Client: The target is a ribbon-helix-helix CopG family protein from Acidobacteriaceae: MQSGNITSAHLPQRLRGRVARTRSIGTKLTPDEERKIVAAAEEDGKAPSEWAREILLRAAVHRNSEEMERHIFTELVGLQMLLMNTLEPVLCGERLTREEAATKFRQVQKGKAAQAQELLNRRAEAKEN

The starting minibinder is: MNKKEILEQLELIKDVLESELEDLIEEYDEVAEEAIEEDSPELEKELQELKVQIAFNKIIIAIYDKVIKEIKND

Structure prediction before any mutation:
Amino acid sequence: MQSGNITSAHLPQRLRGRVARTRSIGTKLTPDEERKIVAAAEEDGKAPSEWAREILLRAAVHRNSEEMERHIFTELVGLQMLLMNTLEPVLCGERLTREEAATKFRQVQKGKAAQAQELLNRRAEAKEN
Amino acid sequence: MNKKEILEQLELIKDVLESELEDLIEEYDEVAEEAIEEDSPELEKELQELKVQIAFNKIIIAIYDKVIKEIKND
Repeated sequence: MQSGNITSAHLPQRLRGRVARTRSIGTKLTPDEERKIVAAAEEDGKAPSEWAREILLRAAVHRNSEEMERHIFTELVGLQMLLMNTLEPVLCGERLTREEAATKFRQVQKGKAAQAQELLNRRAEAKEN
Repeated sequence: MNKKEILEQLELIKDVLESELEDLIEEYDEVAEEAIEEDSPELEKELQELKVQIAFNKIIIAIYDKVIKEIKND
């Protein structure tokens, strides 16, 4: 039985002026999938349907933000690489020419994306164990 | 290396980083000028990525500045 078209005229005075939630999207879950979702919602202190709504809206709004987050992570890795390849060696007594320093900078720029991906791979492997 | 030599090396690396920052800012300005003429999602993405790169380059330079100051005060 569907009842999706309740007008505001049928609502108590305190609820008028709020946007009612009148639509739903459904999907079928296995028992294991349901248990995982319920557990995640309980960890956040939320009803499963509320948790799911928030996750879906977050995903819909931030669909392209994952690319920027990955770019920021890549730049953080580049920062780490540059400090380890220039600052630490100098403090330990290594001498660099200007050309060598510039070369190290360029090598970091070339390699930071691959290193960032490698670090993400290691975290995925650690979670499986 | 002694303290003076370490400071000279840190200043040299910082100067290279400042030169790279100037190049990044110039690239940003060039892409921004192109973006005025063309409303392109690709150009807007490039501007945002350059903005992040510039911010991290400034952070690296600030780290070098802090290290140099701490060594001078030691």

Consultant: All structures here, and all verdicts on whether a change helps binding, are computed rather than measured.

Client: What does Lys45Glu do to the binder?

Consultant: It is predicted to be neutral, so the starting design remains the baseline. Lys45, in the binder's second helix, only grazes target Glu67. Glutamate puts like charges close together, apparently at little cost, while binder Asn57 gains contact with target Phe105.

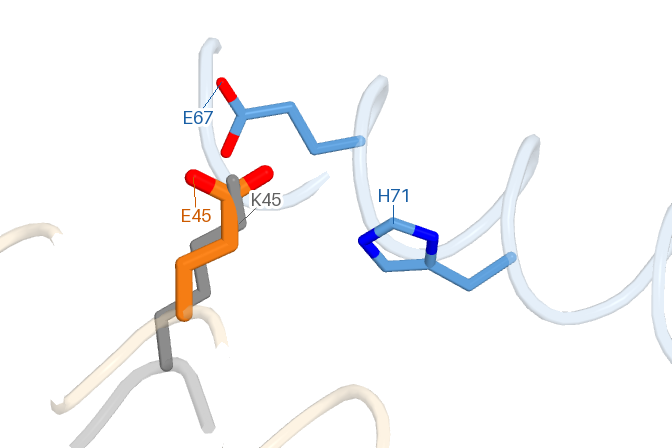
Lys45Glu near target Glu67 and His71, with the old side chain gray, the new one orange and target residues blue. Only one of the repeated predictions is pictured each time, with dashes for its possible hydrogen bonds; only those that persist from model to model count as bonds in the text.

Client: And Glu49Asn/Phe56Met?

Consultant: This variant is predicted to bind worse. In the second helix, Asn49 keeps the backbone hydrogen bond to target His71. Met56 still meets target Glu75 and Leu76 but loses Ile72. A flexible chain may fill that space less well than a ring, though either change could be responsible.

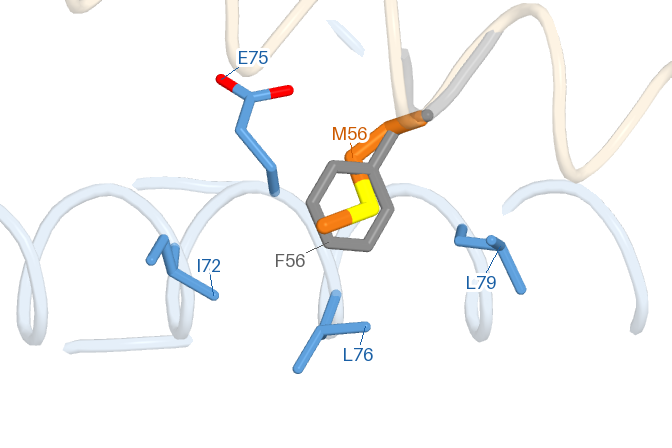
Phe56Met beside target Ile72, Glu75, Leu76 and Leu79.

Client: What about Glu20Gln, in the first helix?

Consultant: It is computed to be unfavorable. Glu20 lies against target Phe105, which glutamine hardly reaches. The two side chains are similar in size, so the lost charge may also matter, though no salt bridge explains it.

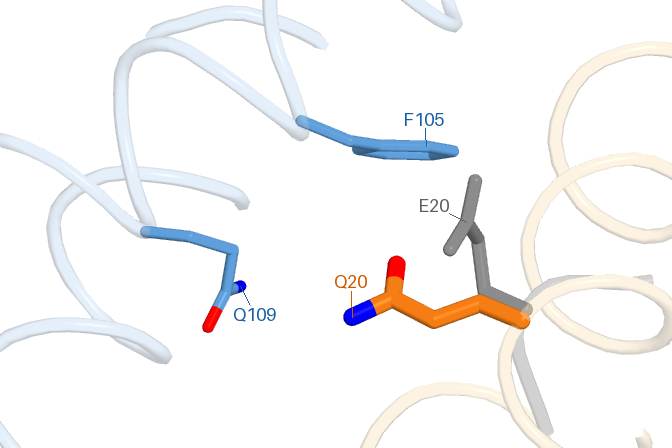
Glu20Gln with target Phe105 and Gln109.

Client: How does Glu49Arg fare?

Consultant: The variant is expected to be a weaker binder. Arginine still touches target His71, but the backbone hydrogen bond disappears, and binder Val16 loses target Ala101. Reversing the charge may shift how the binder sits.

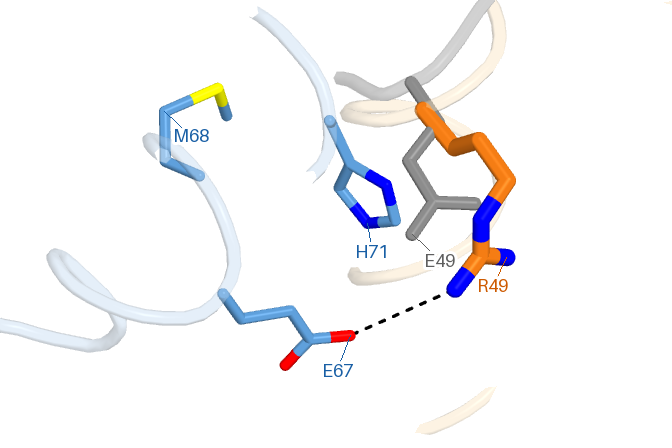
Glu49Arg near target Glu67, Met68 and His71.

Client: What happens with Phe56Tyr/Ile60Gln?

Consultant: The pair is predicted to be strongly deleterious. Tyr56 loses target Ile72, Gln60 stays against target Leu79 and Leu82, and binder Asp15 loses its salt bridge to target Arg98. Both changes bring polar groups onto a largely hydrophobic surface, where shedding water is probably costly.

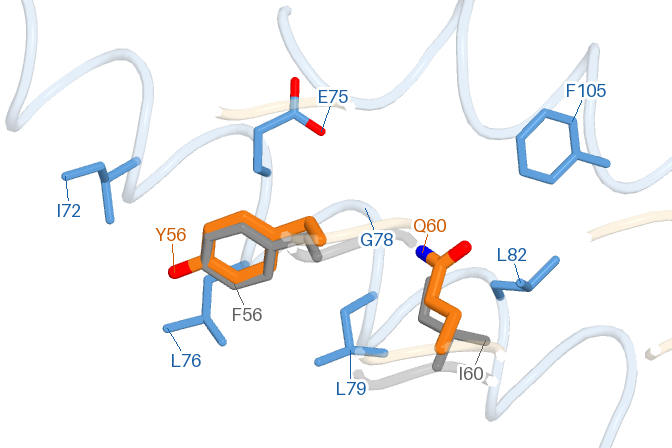
Phe56Tyr/Ile60Gln among target Ile72, Glu75, Leu76, Leu79, Leu82 and Phe105.

Client: And Leu10Ala/Glu49Val?

Consultant: Together they are computed to be unfavorable. Leu10, in the first helix, rests on target Val90, which the short alanine scarcely touches. Val49 keeps contact with target His71 but loses the backbone hydrogen bond. Either loss could contribute.

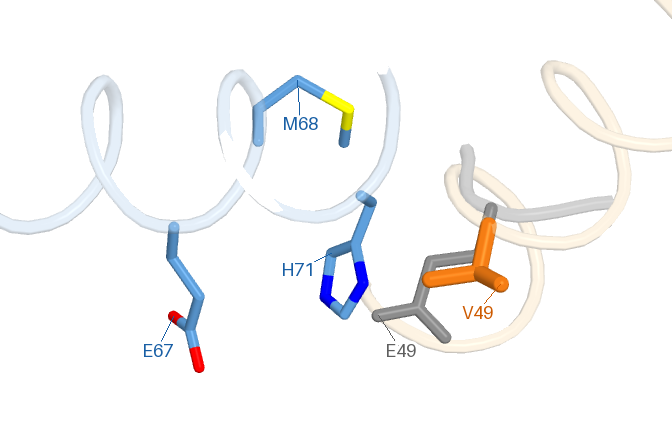
Glu49Val alongside target Glu67, Met68 and His71.

Client: What of Gln9Asn/Lys45Glu?

Consultant: This variant is predicted to bind better and becomes the baseline. Asn9, in the first helix, gives up packing against target Leu96 but keeps the hydrogen bond to its backbone and the contacts with target Val90 and Arg95. Glu45 again sits near target Glu67, and binder Gln48 gains target Met68.

Since Lys45Glu alone is predicted to be neutral, Asn9 is the likelier source, perhaps in combination with it. A shorter amide may make the same hydrogen bond with less flexibility to lose.

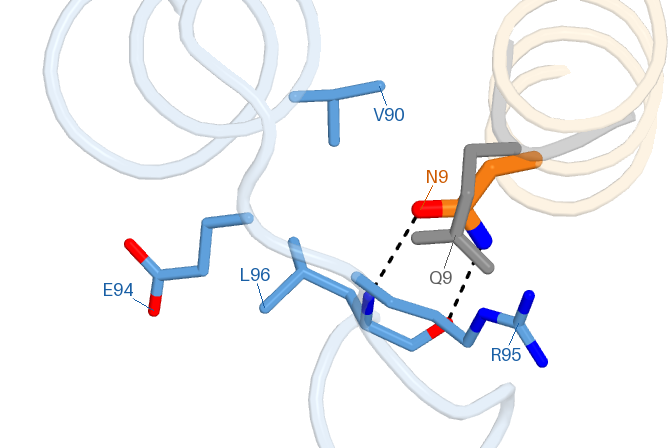
Gln9Asn beside target Val90, Glu94, Arg95 and Leu96.

Client: From there, what does Glu45Pro/Phe56Lys do?

Consultant: It is predicted to bind far worse, and no reliable arrangement of the complex emerges. Proline can disrupt the second helix, while lysine puts a charge where the ring meets target Ile72, Glu75 and Leu76. Both are plausible causes.

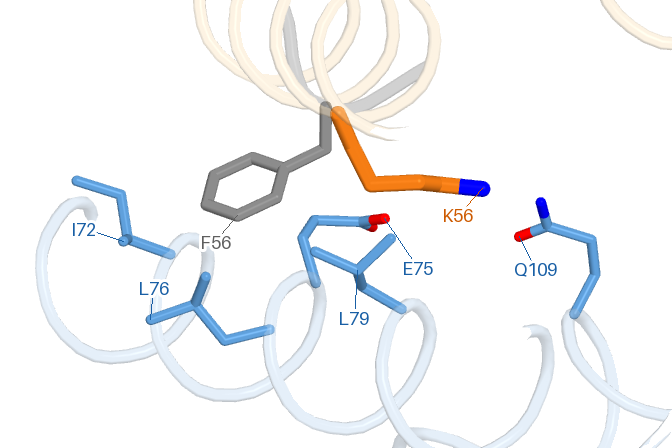
Phe56Lys with target Ile72, Glu75, Leu76, Leu79 and Gln109.

Client: How about Gln53Lys?

Consultant: That change is predicted to be deleterious. Both side chains lie against target Glu75, and lysine forms no salt bridge despite its opposite charge. The contacts leave the decline unexplained.

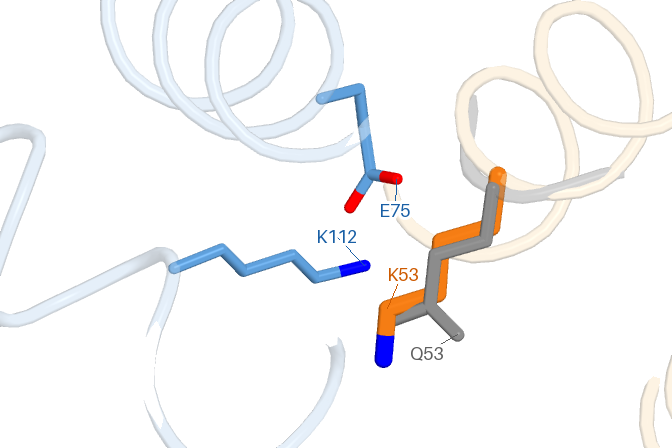
Gln53Lys near target Glu75 and Lys112.

Client: And Leu17Phe?

Consultant: It is computed to be favorable and joins Asn9 and Glu45 in the baseline. From the first helix, leucine touches only target Phe105, whereas phenylalanine also reaches target Leu82 and Thr86. Binder Ile13 gains target Ala101, while binder Ile60 gives up Leu82. The larger ring seems to fill hydrophobic space that leucine leaves open.

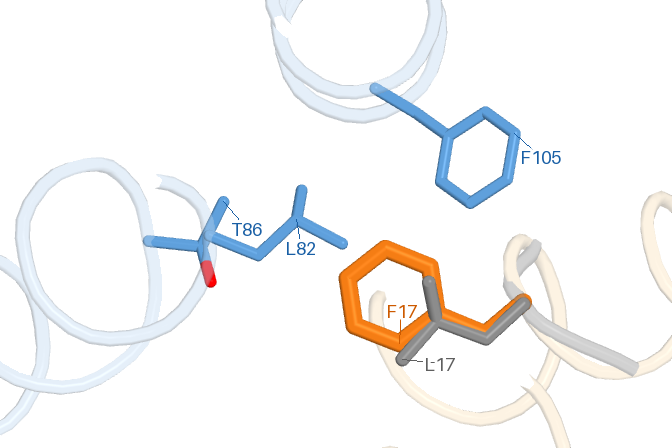
Leu17Phe among target Leu82, Thr86 and Phe105.

Client: What comes of Val16Met/Gln48Leu?

Consultant: The result is expected to be a much weaker binder. Met16 keeps target Ala101 and Ala102 but trades Arg98 for Phe105, and binder Phe17 loses target Thr86. Leu48 touches target Met68, as glutamine does. Methionine may crowd the neighboring Phe17, although its effect is not isolated.

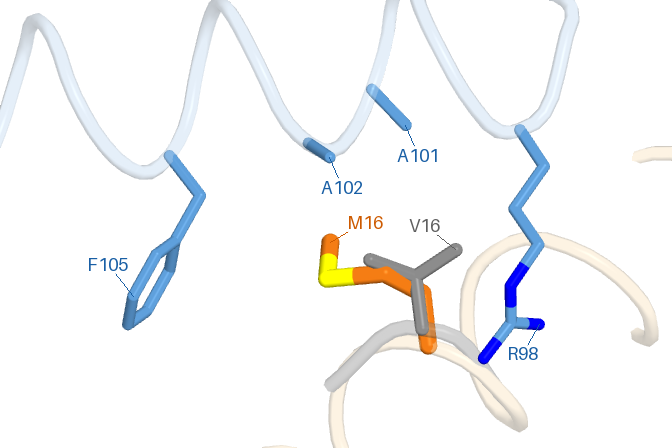
Val16Met with target Arg98, Ala101, Ala102 and Phe105.

Client: And Asn9His/Glu49Tyr?

Consultant: These are computed to be highly unfavorable together. His9 retains target Arg95 but loses Val90 and the hydrogen bond to the Leu96 backbone, and binder Ile13 loses target Leu96 and Ala101. Tyr49 touches target His71 and restores a backbone hydrogen bond that the baseline lacks. The losses cluster around position 9, suggesting that the ring fits poorly against this target loop.

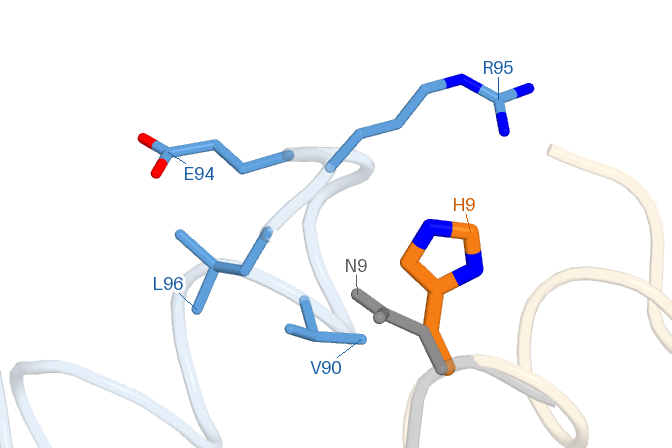
Asn9His next to target Val90, Glu94, Arg95 and Leu96.

Client: What does Asn9Gln/Val52Tyr give?

Consultant: A variant predicted to bind worse. Gln9 keeps the hydrogen bond and regains packing against target Leu96. Tyr52, in the second helix, keeps target Ile72 and Glu75 but exchanges Met68 for His71. Binder Glu20 gains a salt bridge to target Arg106, yet binder Ile13, Gln48 and Gln53 lose target Ala101, Met68 and Glu75, respectively. Tyrosine may be too bulky, but undoing Asn9 could also account for the decline.

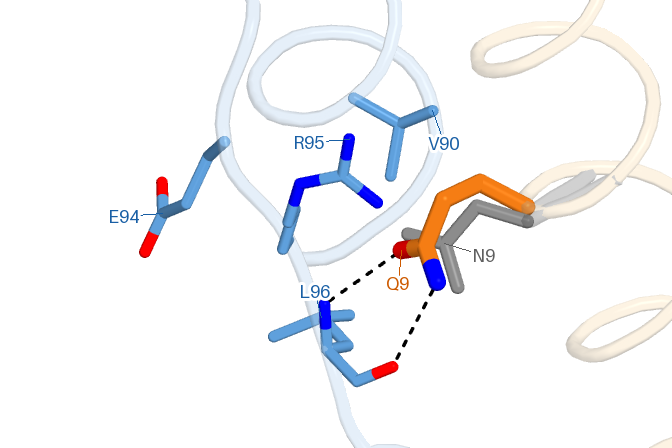
Asn9Gln with target Val90, Glu94, Arg95 and Leu96.

Client: How does Ile6Trp/Leu12Thr compare?

Consultant: It is predicted to bind much worse. Both sit in the first helix. Ile6 just brushes target Val90 and Leu91, whereas tryptophan lies against Leu91 and hydrogen-bonds to the Val90 backbone. Thr12 keeps leucine's contact with target Arg98. These contacts do not explain the drop, though threonine is smaller and less suited to a helix.

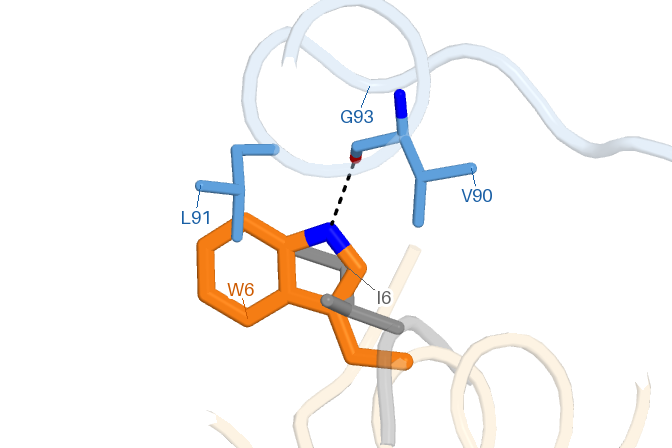
Ile6Trp near target Val90, Leu91 and Gly93.

Client: And Val52Ser/Tyr64Phe?

Consultant: The pair is predicted to be severely deleterious, leaving the binder's placement uncertain. Serine is smaller and more polar than Val52, which nestles against target Met68, Ile72 and Glu75. Phenylalanine lacks the hydroxyl with which Tyr64, further along the second helix, hydrogen-bonds to target Thr86 and the Leu87 backbone. Either could remove an anchor.

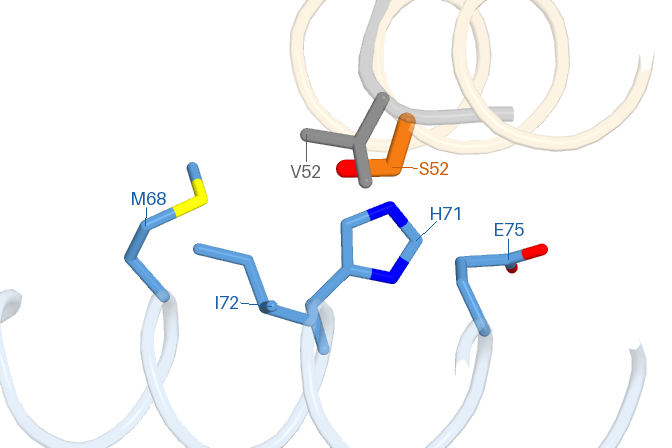
Val52Ser, laid onto the baseline's pose, with target Met68, His71, Ile72 and Glu75.

Client: What about Glu5Ala?

Consultant: It is expected to be a far weaker binder, with no trustworthy model of the complex. Glu5, early in the first helix, forms a salt bridge with target Arg95 that alanine cannot make. As this is a single change, that pairing probably helps hold the binder in place.

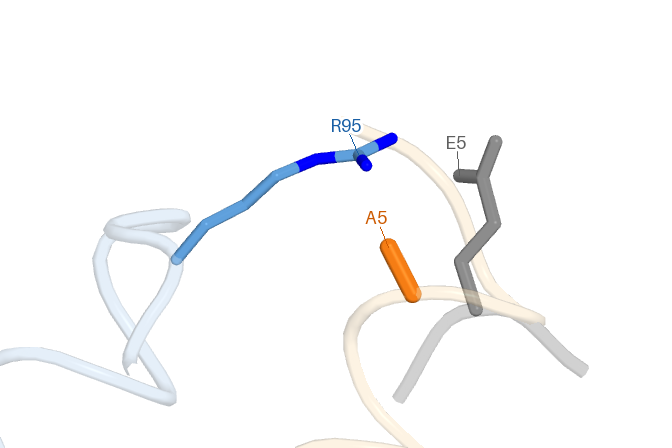
Glu5Ala beside target Arg95.

Client: Which design comes out best overall?

Consultant: The one carrying Gln9Asn/Leu17Phe/Lys45Glu, which is predicted to bind far better than the start, with a confidently modelled interface: MNKKEILENLELIKDVFESELEDLIEEYDEVAEEAIEEDSPELEEELQELKVQIAFNKIIIAIYDKVIKEIKND

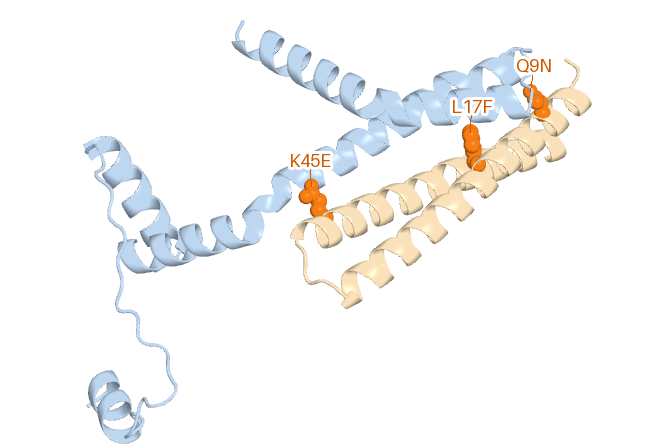
The whole final complex, with the target pale blue, the binder pale orange and the side chains that differ from the start as orange spheres.

Client: So what does this target want from a binder?

Consultant: On the binder's first helix, the predictions favor Glu5 paired with target Arg95, a short amide at position 9 bonding to the target's Leu96 backbone, and phenylalanine at 17 against target Leu82, Thr86 and Phe105. They also favor keeping Glu20, and probably a compact Val16.

On the second helix, they prefer Glu49 to arginine by target His71, and Gln53 to lysine by target Glu75, while position 45 tolerates either charge. With less certainty, because the evidence comes from paired changes, they favor hydrophobic Val52, Phe56 and Ile60 along the target helix from Met68 to Leu83, and Tyr64's hydroxyl at target Thr86 and Leu87.

They argue against removing the acid at position 5 and, more tentatively, against polar groups on that hydrophobic face, extra bulk at 9, 16 or 52, and proline in the helix.